Nanobody design against a bacterial SRPBCC family protein

A tyrosine on a helix, flanked by alanines and a leucine, is the landmark of this site on the target, a bacterial SRPBCC family protein. The binder is a nanobody, numbered sequentially along its chain. Every structure and binding outcome here is computed, not measured.

Target sequence: MDDGFAHITSVHSSCMPEKAFARLSDLSQLTDWNFNLKEIQMMGENLARGVLKLNGESILIRLSMDQEMRILHFHLGNSMDSLIPRIMIRVLSHSFQGESTTGCVITMIAWKVAGMDEERWRGLKAAHEYEILQIKAILESKEC

Starting nanobody: EVQLVESGGGLVQAGGSLRLSCVASGITGDLDVMAWYRQPPGNERDWVATIIKEFLFYADSVKGRFTVSRDNAKNTLYLQMNSLEPEDTATYYCWDARRMIWGQGTLVTVSS

Modelled complex:
């Protein structure tokens, strides 16, 4: 049963976990896999402004990360004072799950904002289903 | 082996319509995350539309003119293209995101 507070998507990738993390932590390349963004403009090392595909709105994006655990947290908002955590990505090495092959499991969590329109939330969940597959496709290209 | 085969391309005058088909063969499971892309002559492949379960997403350049639909019983994805413009001239490809496979493409030429 979906409790309506979060959406979780996950994929397996043969990409080395450190390379997968490095690729996903590059905020300047976010439009390569983030389906809901149609453009991005860097404002600092881990801060950008984007334009959303689903509703055309401008949004600020701040990325914070934990290198040791390979966790990426994307904070979104309309201003620096309104940034809240909306998306988390964790890259988990296969060896931590007892697998003998190299690679990683990539898990993306999206959190619903209180009072968000239900149709918008459903559309964002659908976009995340596409995004997790785009992430897999990018990471399994020759460059990874 | 899974294959995607597009058909329905051709020459059409501006303002006209075409319906493209993408038939999947050798498939096990659903065609629930599918997309259409196009490659104009001499250019990179551009995103056109995506269908994810019941949700439809369109590039701004085609919104209101193009419609994606899916018939799971026939393992077929469709792209209905109306009010075609010369800028729509391209080879159109279907993409199965879950299986990471492309079709061979079908050429659409829109003459003024």
């Amino acid at each position: 049963m979906d409790d309506g507070f979060a959406h979780i998507t996950s994929v397996h990738s043969s990409c080395m976990p450190e390379k997968a993390f490095a690729r996903l932590s590059d905020l300047s390349q976010l439009t390569d896999w983030n389906f809901n963004l149609k453009e991005i403009q860097m404002m600092g090392e881990n801060l950008a402004r984007g334009v959303l595909k689903l509703n055309g709105e401008s949004i600020l994006i701040r990325l914070s990360m934990d290198q040791e655990m390979r966790i990426l947290h994307f904070h979104l908002g309309n201003s620096m004072d309104s940034l809240i955590p909306r998306i988390m990505i964790r890259v988990l090495s296969h060896s931590f799950q007892g697998e003998s092959t190299t690679g990683c499991v990539i898990t993306m969590i999206a959190w619903k904002v209180a009072g968000m329109d239900e149709e918008r939330w459903r559309g964002l969940k659908a976009a995340h289903e596409y995004e997790i597959l785009q992430i897999k496709a990018i990471l399994e290209s020759k460059e990874c | 082996e899974v294959q995607l085969v597009e058909s329905g391309g051709g020459l059409v005058q501006a303002g006209g319509s075409l319906r493209l088909s993408c038939v999947a063969s050798g498939i096990t499971g659903d065609l629930d995350v599918m997309a259409w892309y196009r490659q104009p002559p001499g250019n990179e492949r551009d995103w056109v539309a995506t269908i994810i379960k019941e949700f439809l997403f369109y590039a701004d350049s085609v919104k209101g003119r193009f419609t994606v639909s899916r018939d799971n019983a026939k393992n077929t994805l469709y792209l209905q293209m109306n009010s075609l413009e010369p800028e729509d001239t391209a080879t159109y490809y279907c993409w199965d995101a879950r299986r990471m496979i492309w079709g061979q493409g079908t050429l659409v030429t829109v003459s003024s």

At the start, the nanobody meets the target's helical face around Tyr130, from Arg122 to Ala137, and reaches its loop residues Phe35, Lys53 and Leu54. All substitutions are in the nanobody.

1. W95L+A97G trims two CDR3 residues: Trp95, which grazes the target's Tyr130 and Gln134, and Ala97, which rests on Tyr130 and Leu133. Under this mutant, interaction with the target is predicted to be strongly disfavoured, and the starting design stays. No reliable pose emerges. Both substitutions remove nonpolar surface, and glycine may also make the loop more flexible.

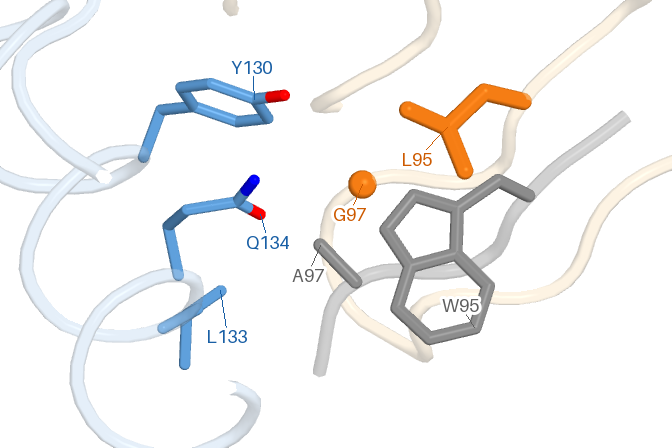
W95L+A97G near the target's Tyr130, Leu133 and Gln134, with old side chains gray, new ones orange and target residues blue. Throughout, dashed lines are the polar contacts of just the one model drawn; the description keeps to bonds found in a majority of the models.

2. T50A+I52L alters CDR2, where Thr50 touches the target's Phe35 and Tyr130, and Ile52 touches Ala126 and Tyr130. Relative to the start, the pair is predicted to favour complex formation, and it is carried forward. Ala50 keeps only Phe35, while Leu52 spans Phe35, Ala126 and Tyr130. The binder's Lys53 now reaches Ala126, and Trp95 settles against Tyr130 and Ala137. A smaller residue at 50 may let leucine fit between the target's rings, though neither substitution is tested alone.

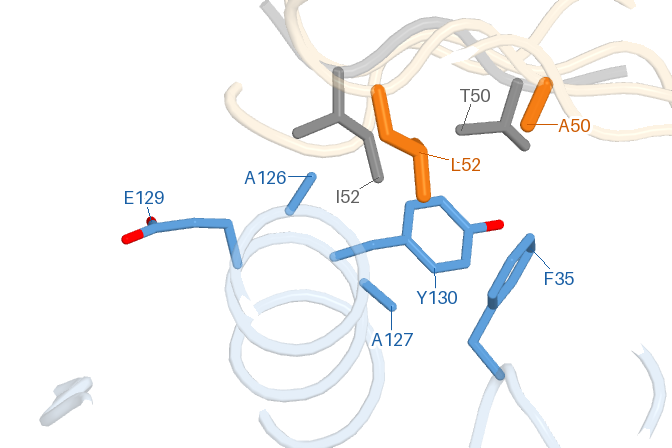
T50A+I52L beside the target's Phe35, Ala126 and Tyr130.

3. L52E+F57L replaces that leucine and CDR2's Phe57, which lies against the target's Phe35 and Leu54. The computed reading is a probable large loss of affinity, so the pair is dropped. The model cannot place the binder with confidence. Burying a carboxylate among nonpolar groups at 52 is a plausible cost, but the share of F57L is unknown.

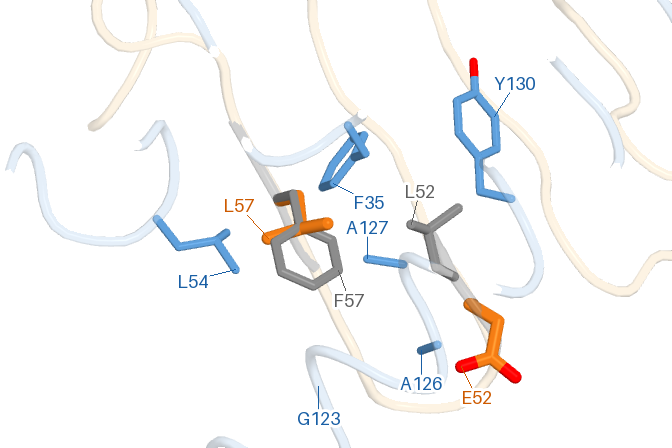
L52E+F57L overlaid on the earlier pose, near the target's Phe35, Leu54 and Tyr130.

4. W95M+A97W changes Trp95, now touching the target's Tyr130 and Ala137 and hydrogen bonding to Gln134, and Ala97, still on Tyr130 and Leu133. The pair is predicted to be very unfavourable for binding and is not kept. No dependable complex results. Methionine lacks the indole's hydrogen bond donor, and tryptophan is probably too big for the space at 97.

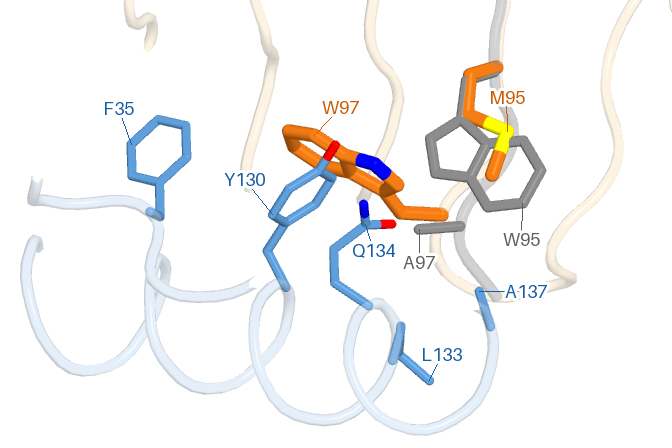
W95M+A97W overlaid on the earlier pose, near the target's Tyr130, Leu133 and Gln134.

5. V33N+A97Y replaces CDR1's Val33 and CDR3's Ala97, which both contact the target's Tyr130 and Leu133. Grafting it onto the best design so far greatly loosens the predicted grip, so it is set aside. The binder's position is uncertain. A polar amide and a bulky ring may each disturb this nonpolar patch.

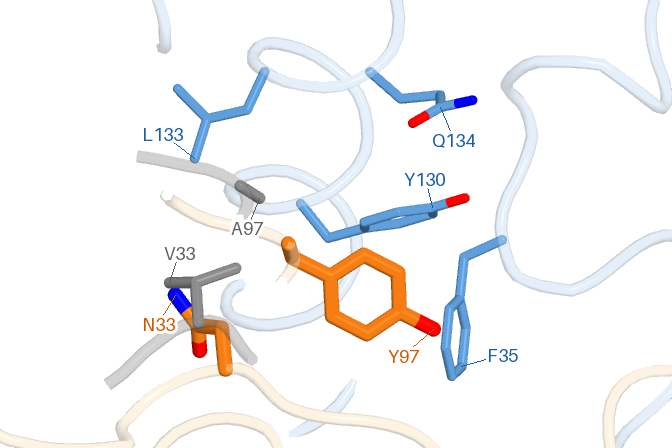
V33N+A97Y near the target's Tyr130 and Leu133.

6. V33G+L52I removes the valine side chain from the same patch and shifts the branch point of residue 52, which touches the target's Phe35, Ala126 and Tyr130. The computed verdict is strongly unfavourable, and the pair is discarded. There is no trustworthy pose. Isoleucine already occupied 52 in the starting complex, so suspicion falls on glycine leaving Tyr130 and Leu133 less covered.

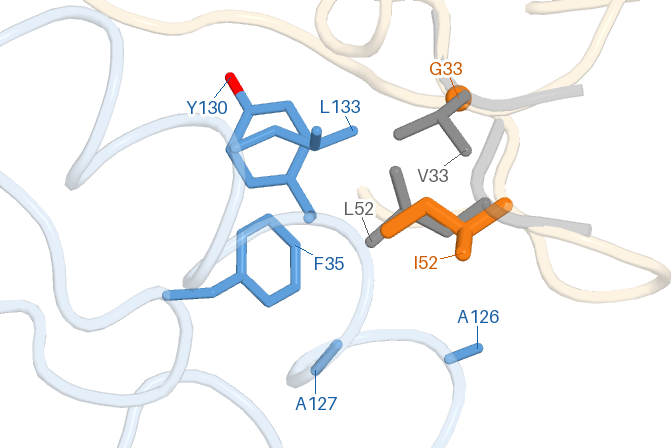
V33G+L52I overlaid on the earlier pose, near the target's Phe35, Tyr130 and Leu133.

7. L52M+R98K changes Leu52, between the target's Phe35 and helix, and CDR3's Arg98, which leans on Leu133. Interaction is expected to be heavily disfavoured, so neither substitution is retained. No convincing binding mode appears. Methionine is more flexible than leucine, but the contacts do not explain so large an effect from two conservative substitutions.

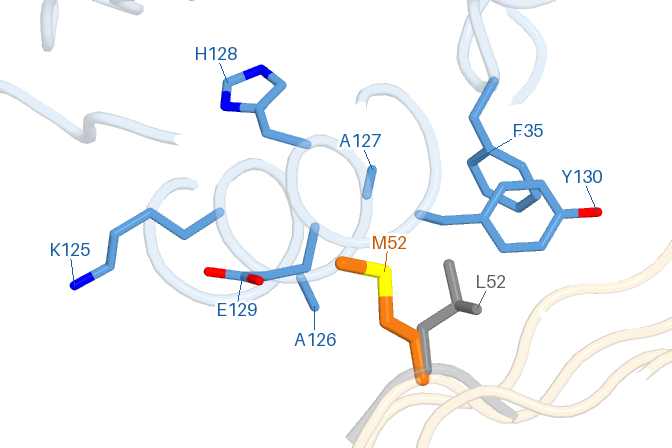
L52M overlaid on the earlier pose, near the target's Phe35, Ala126 and Tyr130.

8. V33F+L52I puts a ring where Val33 meets the target's Tyr130 and Leu133, and isoleucine where Leu52 meets Phe35, Ala126 and Tyr130. In the prediction it favours complex formation, and it becomes the best design so far. Phe33 adds contact with Glu129, Ile52 keeps leucine's partners, and the binder's Lys53 forms a salt bridge with Glu129. The gain comes despite losing Tyr37's hydrogen bond to Tyr130, Trp95's contact with Tyr130 and Arg98's packing against Leu133. This mutant differs from mutant 6 only at 33, so phenylalanine clearly outperforms glycine there, probably by covering more of the helix.

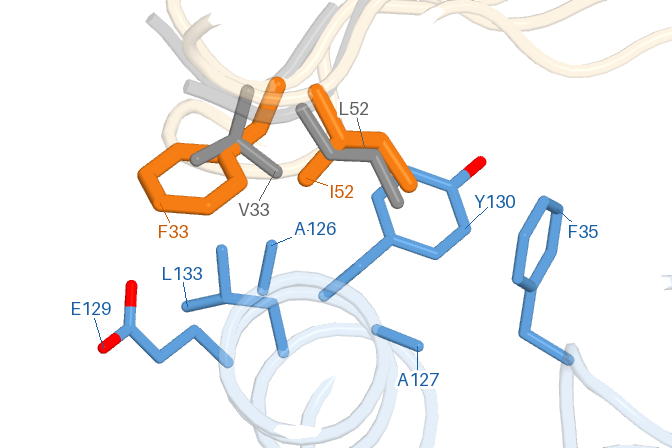
V33F+L52I against the target's Phe35, Glu129, Tyr130 and Leu133.

9. F55H+F57L changes two CDR2 rings: Phe55 lies along the target's Glu119, Arg122, Gly123 and Ala126, and Phe57 on Phe35 and Leu54. The modelled result is probably a steep drop in affinity, and the pair is left behind. The pose is unresolved. Gly123 and Ala126 offer a flat stretch of helix that may suit phenylalanine better than the more polar histidine, although F57L could contribute.

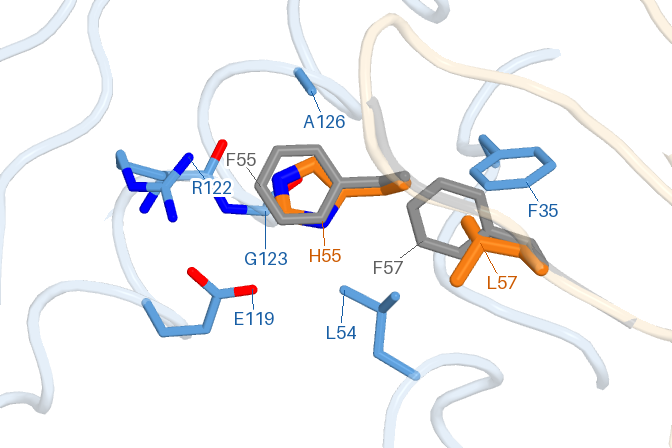
F55H+F57L overlaid on the earlier pose, near the target's Phe35, Leu54, Arg122 and Gly123.

10. I52L+F57E restores leucine where Ile52 touches the target's Phe35, Ala126 and Tyr130, and puts an acid where Phe57 touches Phe35 and Leu54. The pair is predicted to be favourable for binding and is carried forward. Leu52 contacts Phe35, Ala127 and Tyr130, Glu57 keeps only Phe35, and the framework's Tyr37 gains a hydrogen bond to Gln134. A ring at 57 is evidently dispensable, perhaps because a charge there can stay in water. Neither substitution can be credited alone.

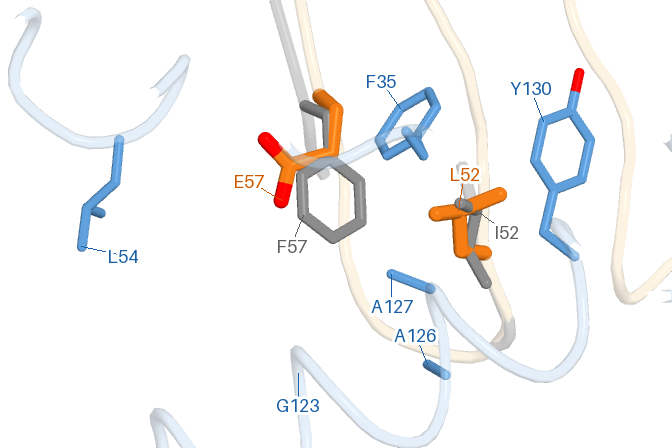
I52L+F57E beside the target's Phe35, Leu54, Ala127 and Tyr130.

11. K53R+F55N alters CDR2's Lys53, which touches the target's Ala126 and pairs with Glu129, and Phe55, which covers Arg122, Gly123 and Ala126. Adding it to the best design so far sharply weakens the modelled grip, so it is not adopted. The binder shifts, leaving Arg53 without a stable partner and Asn55 just brushing Ala137. The Tyr37–Gln134, Glu54–Arg122 and Trp95–Ala137 contacts (binder residue first) disappear. Losing the ring at 55 may unseat CDR2, though arginine could also fit poorly.

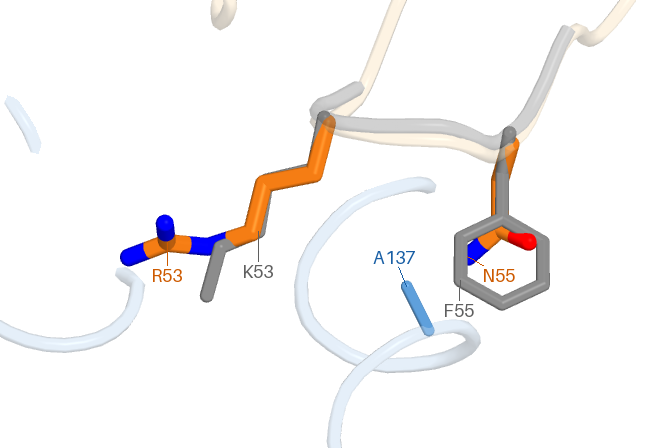
K53R+F55N near the target's Ala137, with the old binder overlaid on the new pose.

12. F33I+F55L makes two rings aliphatic: Phe33, on the target's Glu129, Tyr130 and Leu133, and Phe55, on Arg122, Gly123 and Ala126. The predicted verdict is highly unfavourable, and both rings stay. No credible pose is found. Both replacements are hydrophobic, so size and shape probably matter at one position or both.

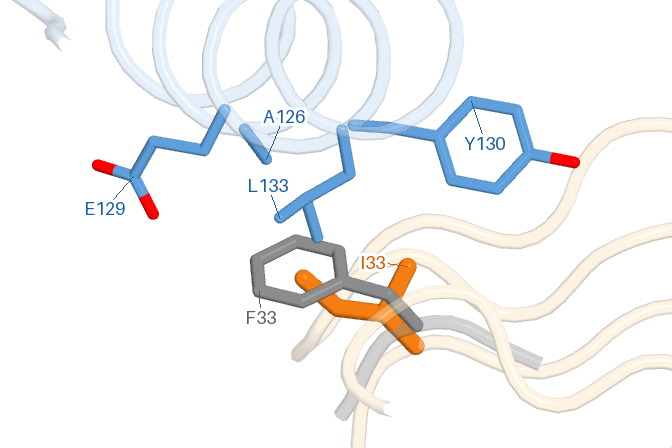
F33I overlaid on the earlier pose, near the target's Glu129, Tyr130 and Leu133.

13. A50I+A97W enlarges Ala50, next to the target's Phe35, and Ala97, next to Tyr130 and Leu133. Under this mutant, the computed interaction is strongly disfavoured, and the alanines remain. The model settles on no clear complex. Crowding is the likely cause, consistent with the other large residues tried at 97.

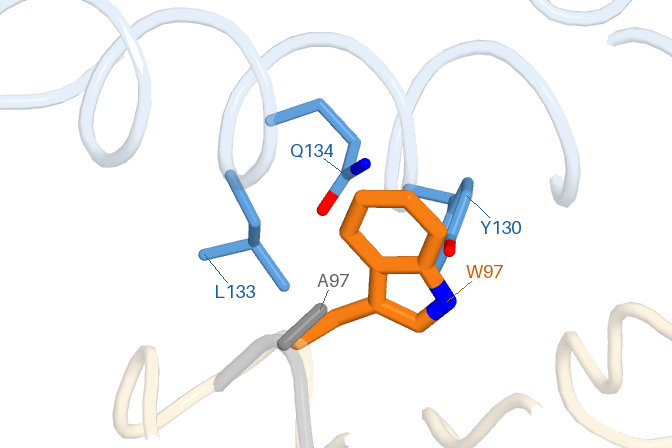
A97W overlaid on the earlier pose, near the target's Tyr130, Leu133 and Gln134.

14. L52V+R98L shortens Leu52, which bridges the target's Phe35, Ala127 and Tyr130, and removes the charge of Arg98, now only skimming Leu133. Relative to the best design so far, it is predicted to disfavour complex formation greatly and is dropped. The binder sits differently, with Val52 on Tyr130, Leu133 and Gln134, and Leu98 on Phe35. Valine may be too short for the original bridge, or the new leucine may promote a competing arrangement.

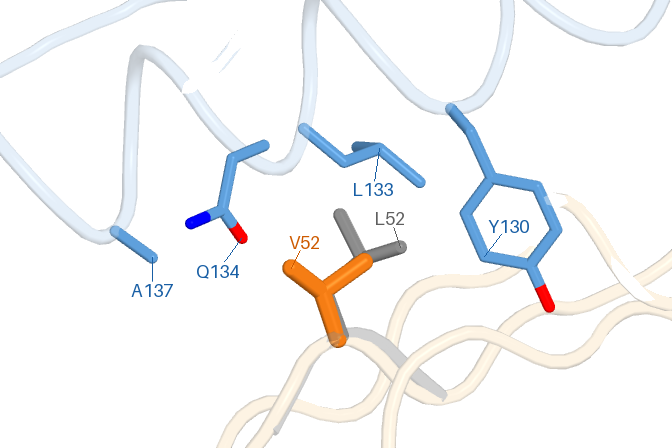
L52V near the target's Tyr130, Leu133 and Gln134, with the old binder overlaid on the new pose.

15. F33A+M100L changes Phe33, on the target's Glu129, Tyr130 and Leu133, and CDR3's Met100, on Lys136 and Ala137. The likely result is a large loss of predicted affinity, so it is not kept. In a different pose, Ala33 touches only Tyr130, and Leu100 moves to the target's Phe35, Asn36, Lys53 and Leu54. Reduced coverage at 33 may release the original orientation, though M100L is not tested separately.

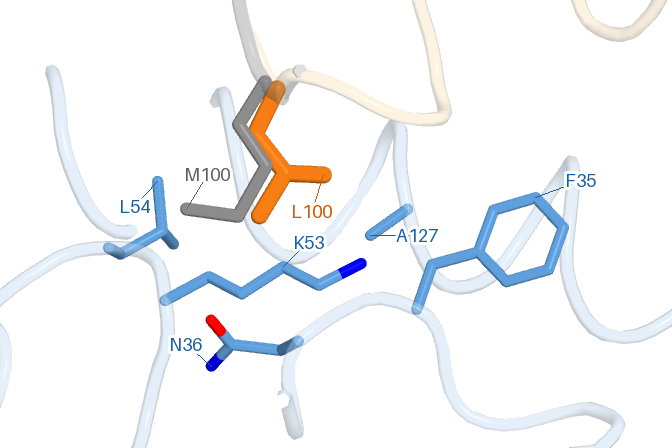
M100L near the target's Phe35, Asn36, Lys53 and Leu54, with the old binder overlaid on the new pose.

16. L52Y+A97S adds hydroxyl-bearing side chains at Leu52, on the target's Phe35, Ala127 and Tyr130, and Ala97, on Tyr130 and Leu133. The pair is computed to be very unfavourable for binding and is discarded. Its placement is unreliable. Tyrosine may overfill the space at 52, while serine brings polarity to a nonpolar contact.

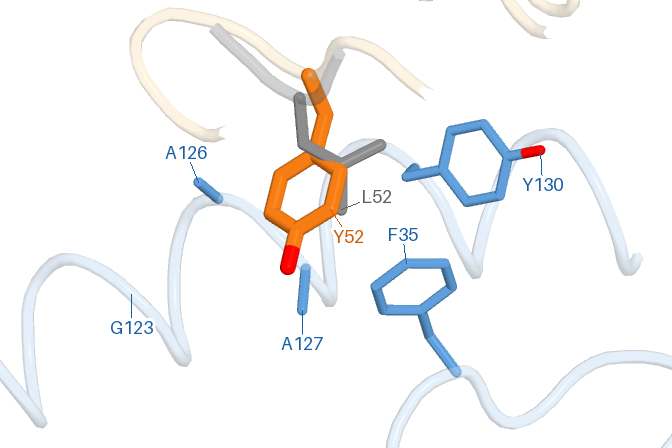
L52Y near the target's Phe35, Ala127 and Tyr130.

The overall best is mutant 10, which differs from the start by V33F+T50A+I52L+F57E. It is predicted to bind far better than the start, with a confidently modelled interface.

Final nanobody: EVQLVESGGGLVQAGGSLRLSCVASGITGDLDFMAWYRQPPGNERDWVAAILKEFLEYADSVKGRFTVSRDNAKNTLYLQMNSLEPEDTATYYCWDARRMIWGQGTLVTVSS

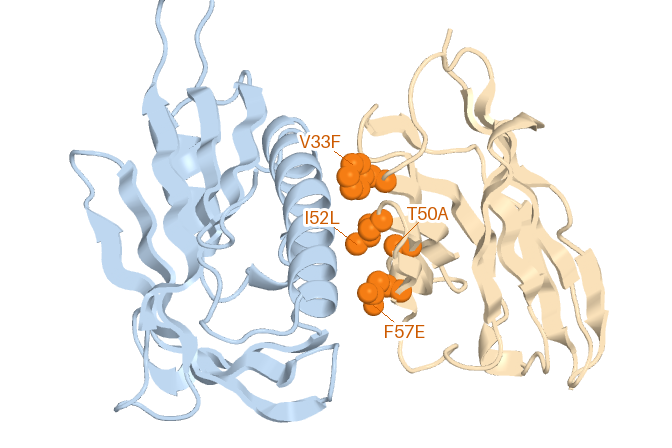
The final complex, with the target pale blue, the binder pale orange and side chains that differ from the start as orange spheres.

The predictions favour a binder that surrounds the target's Tyr130 and Phe35 with well-fitted nonpolar side chains: phenylalanine at 33, leucine or isoleucine at 52, and alanine at 50 and 97. They also favour keeping Phe55 over the target's Gly123 and Ala126, Trp95 and Met100 by Ala137, and Trp47 by Phe35. Position 57 can take glutamate.

In the favoured design, the binder's Lys53, Glu54 and Asp60 form salt bridges with the target's Glu129, Arg122 and Lys38, respectively, while Tyr37 and Trp95 hydrogen bond to Gln134. The predictions argue against very small or polar residues at 33, charge or a ring at 52, replacing Phe55, and moving away from alanine at 97. Because every mutant carries two substitutions, most of these position-level preferences remain inferences.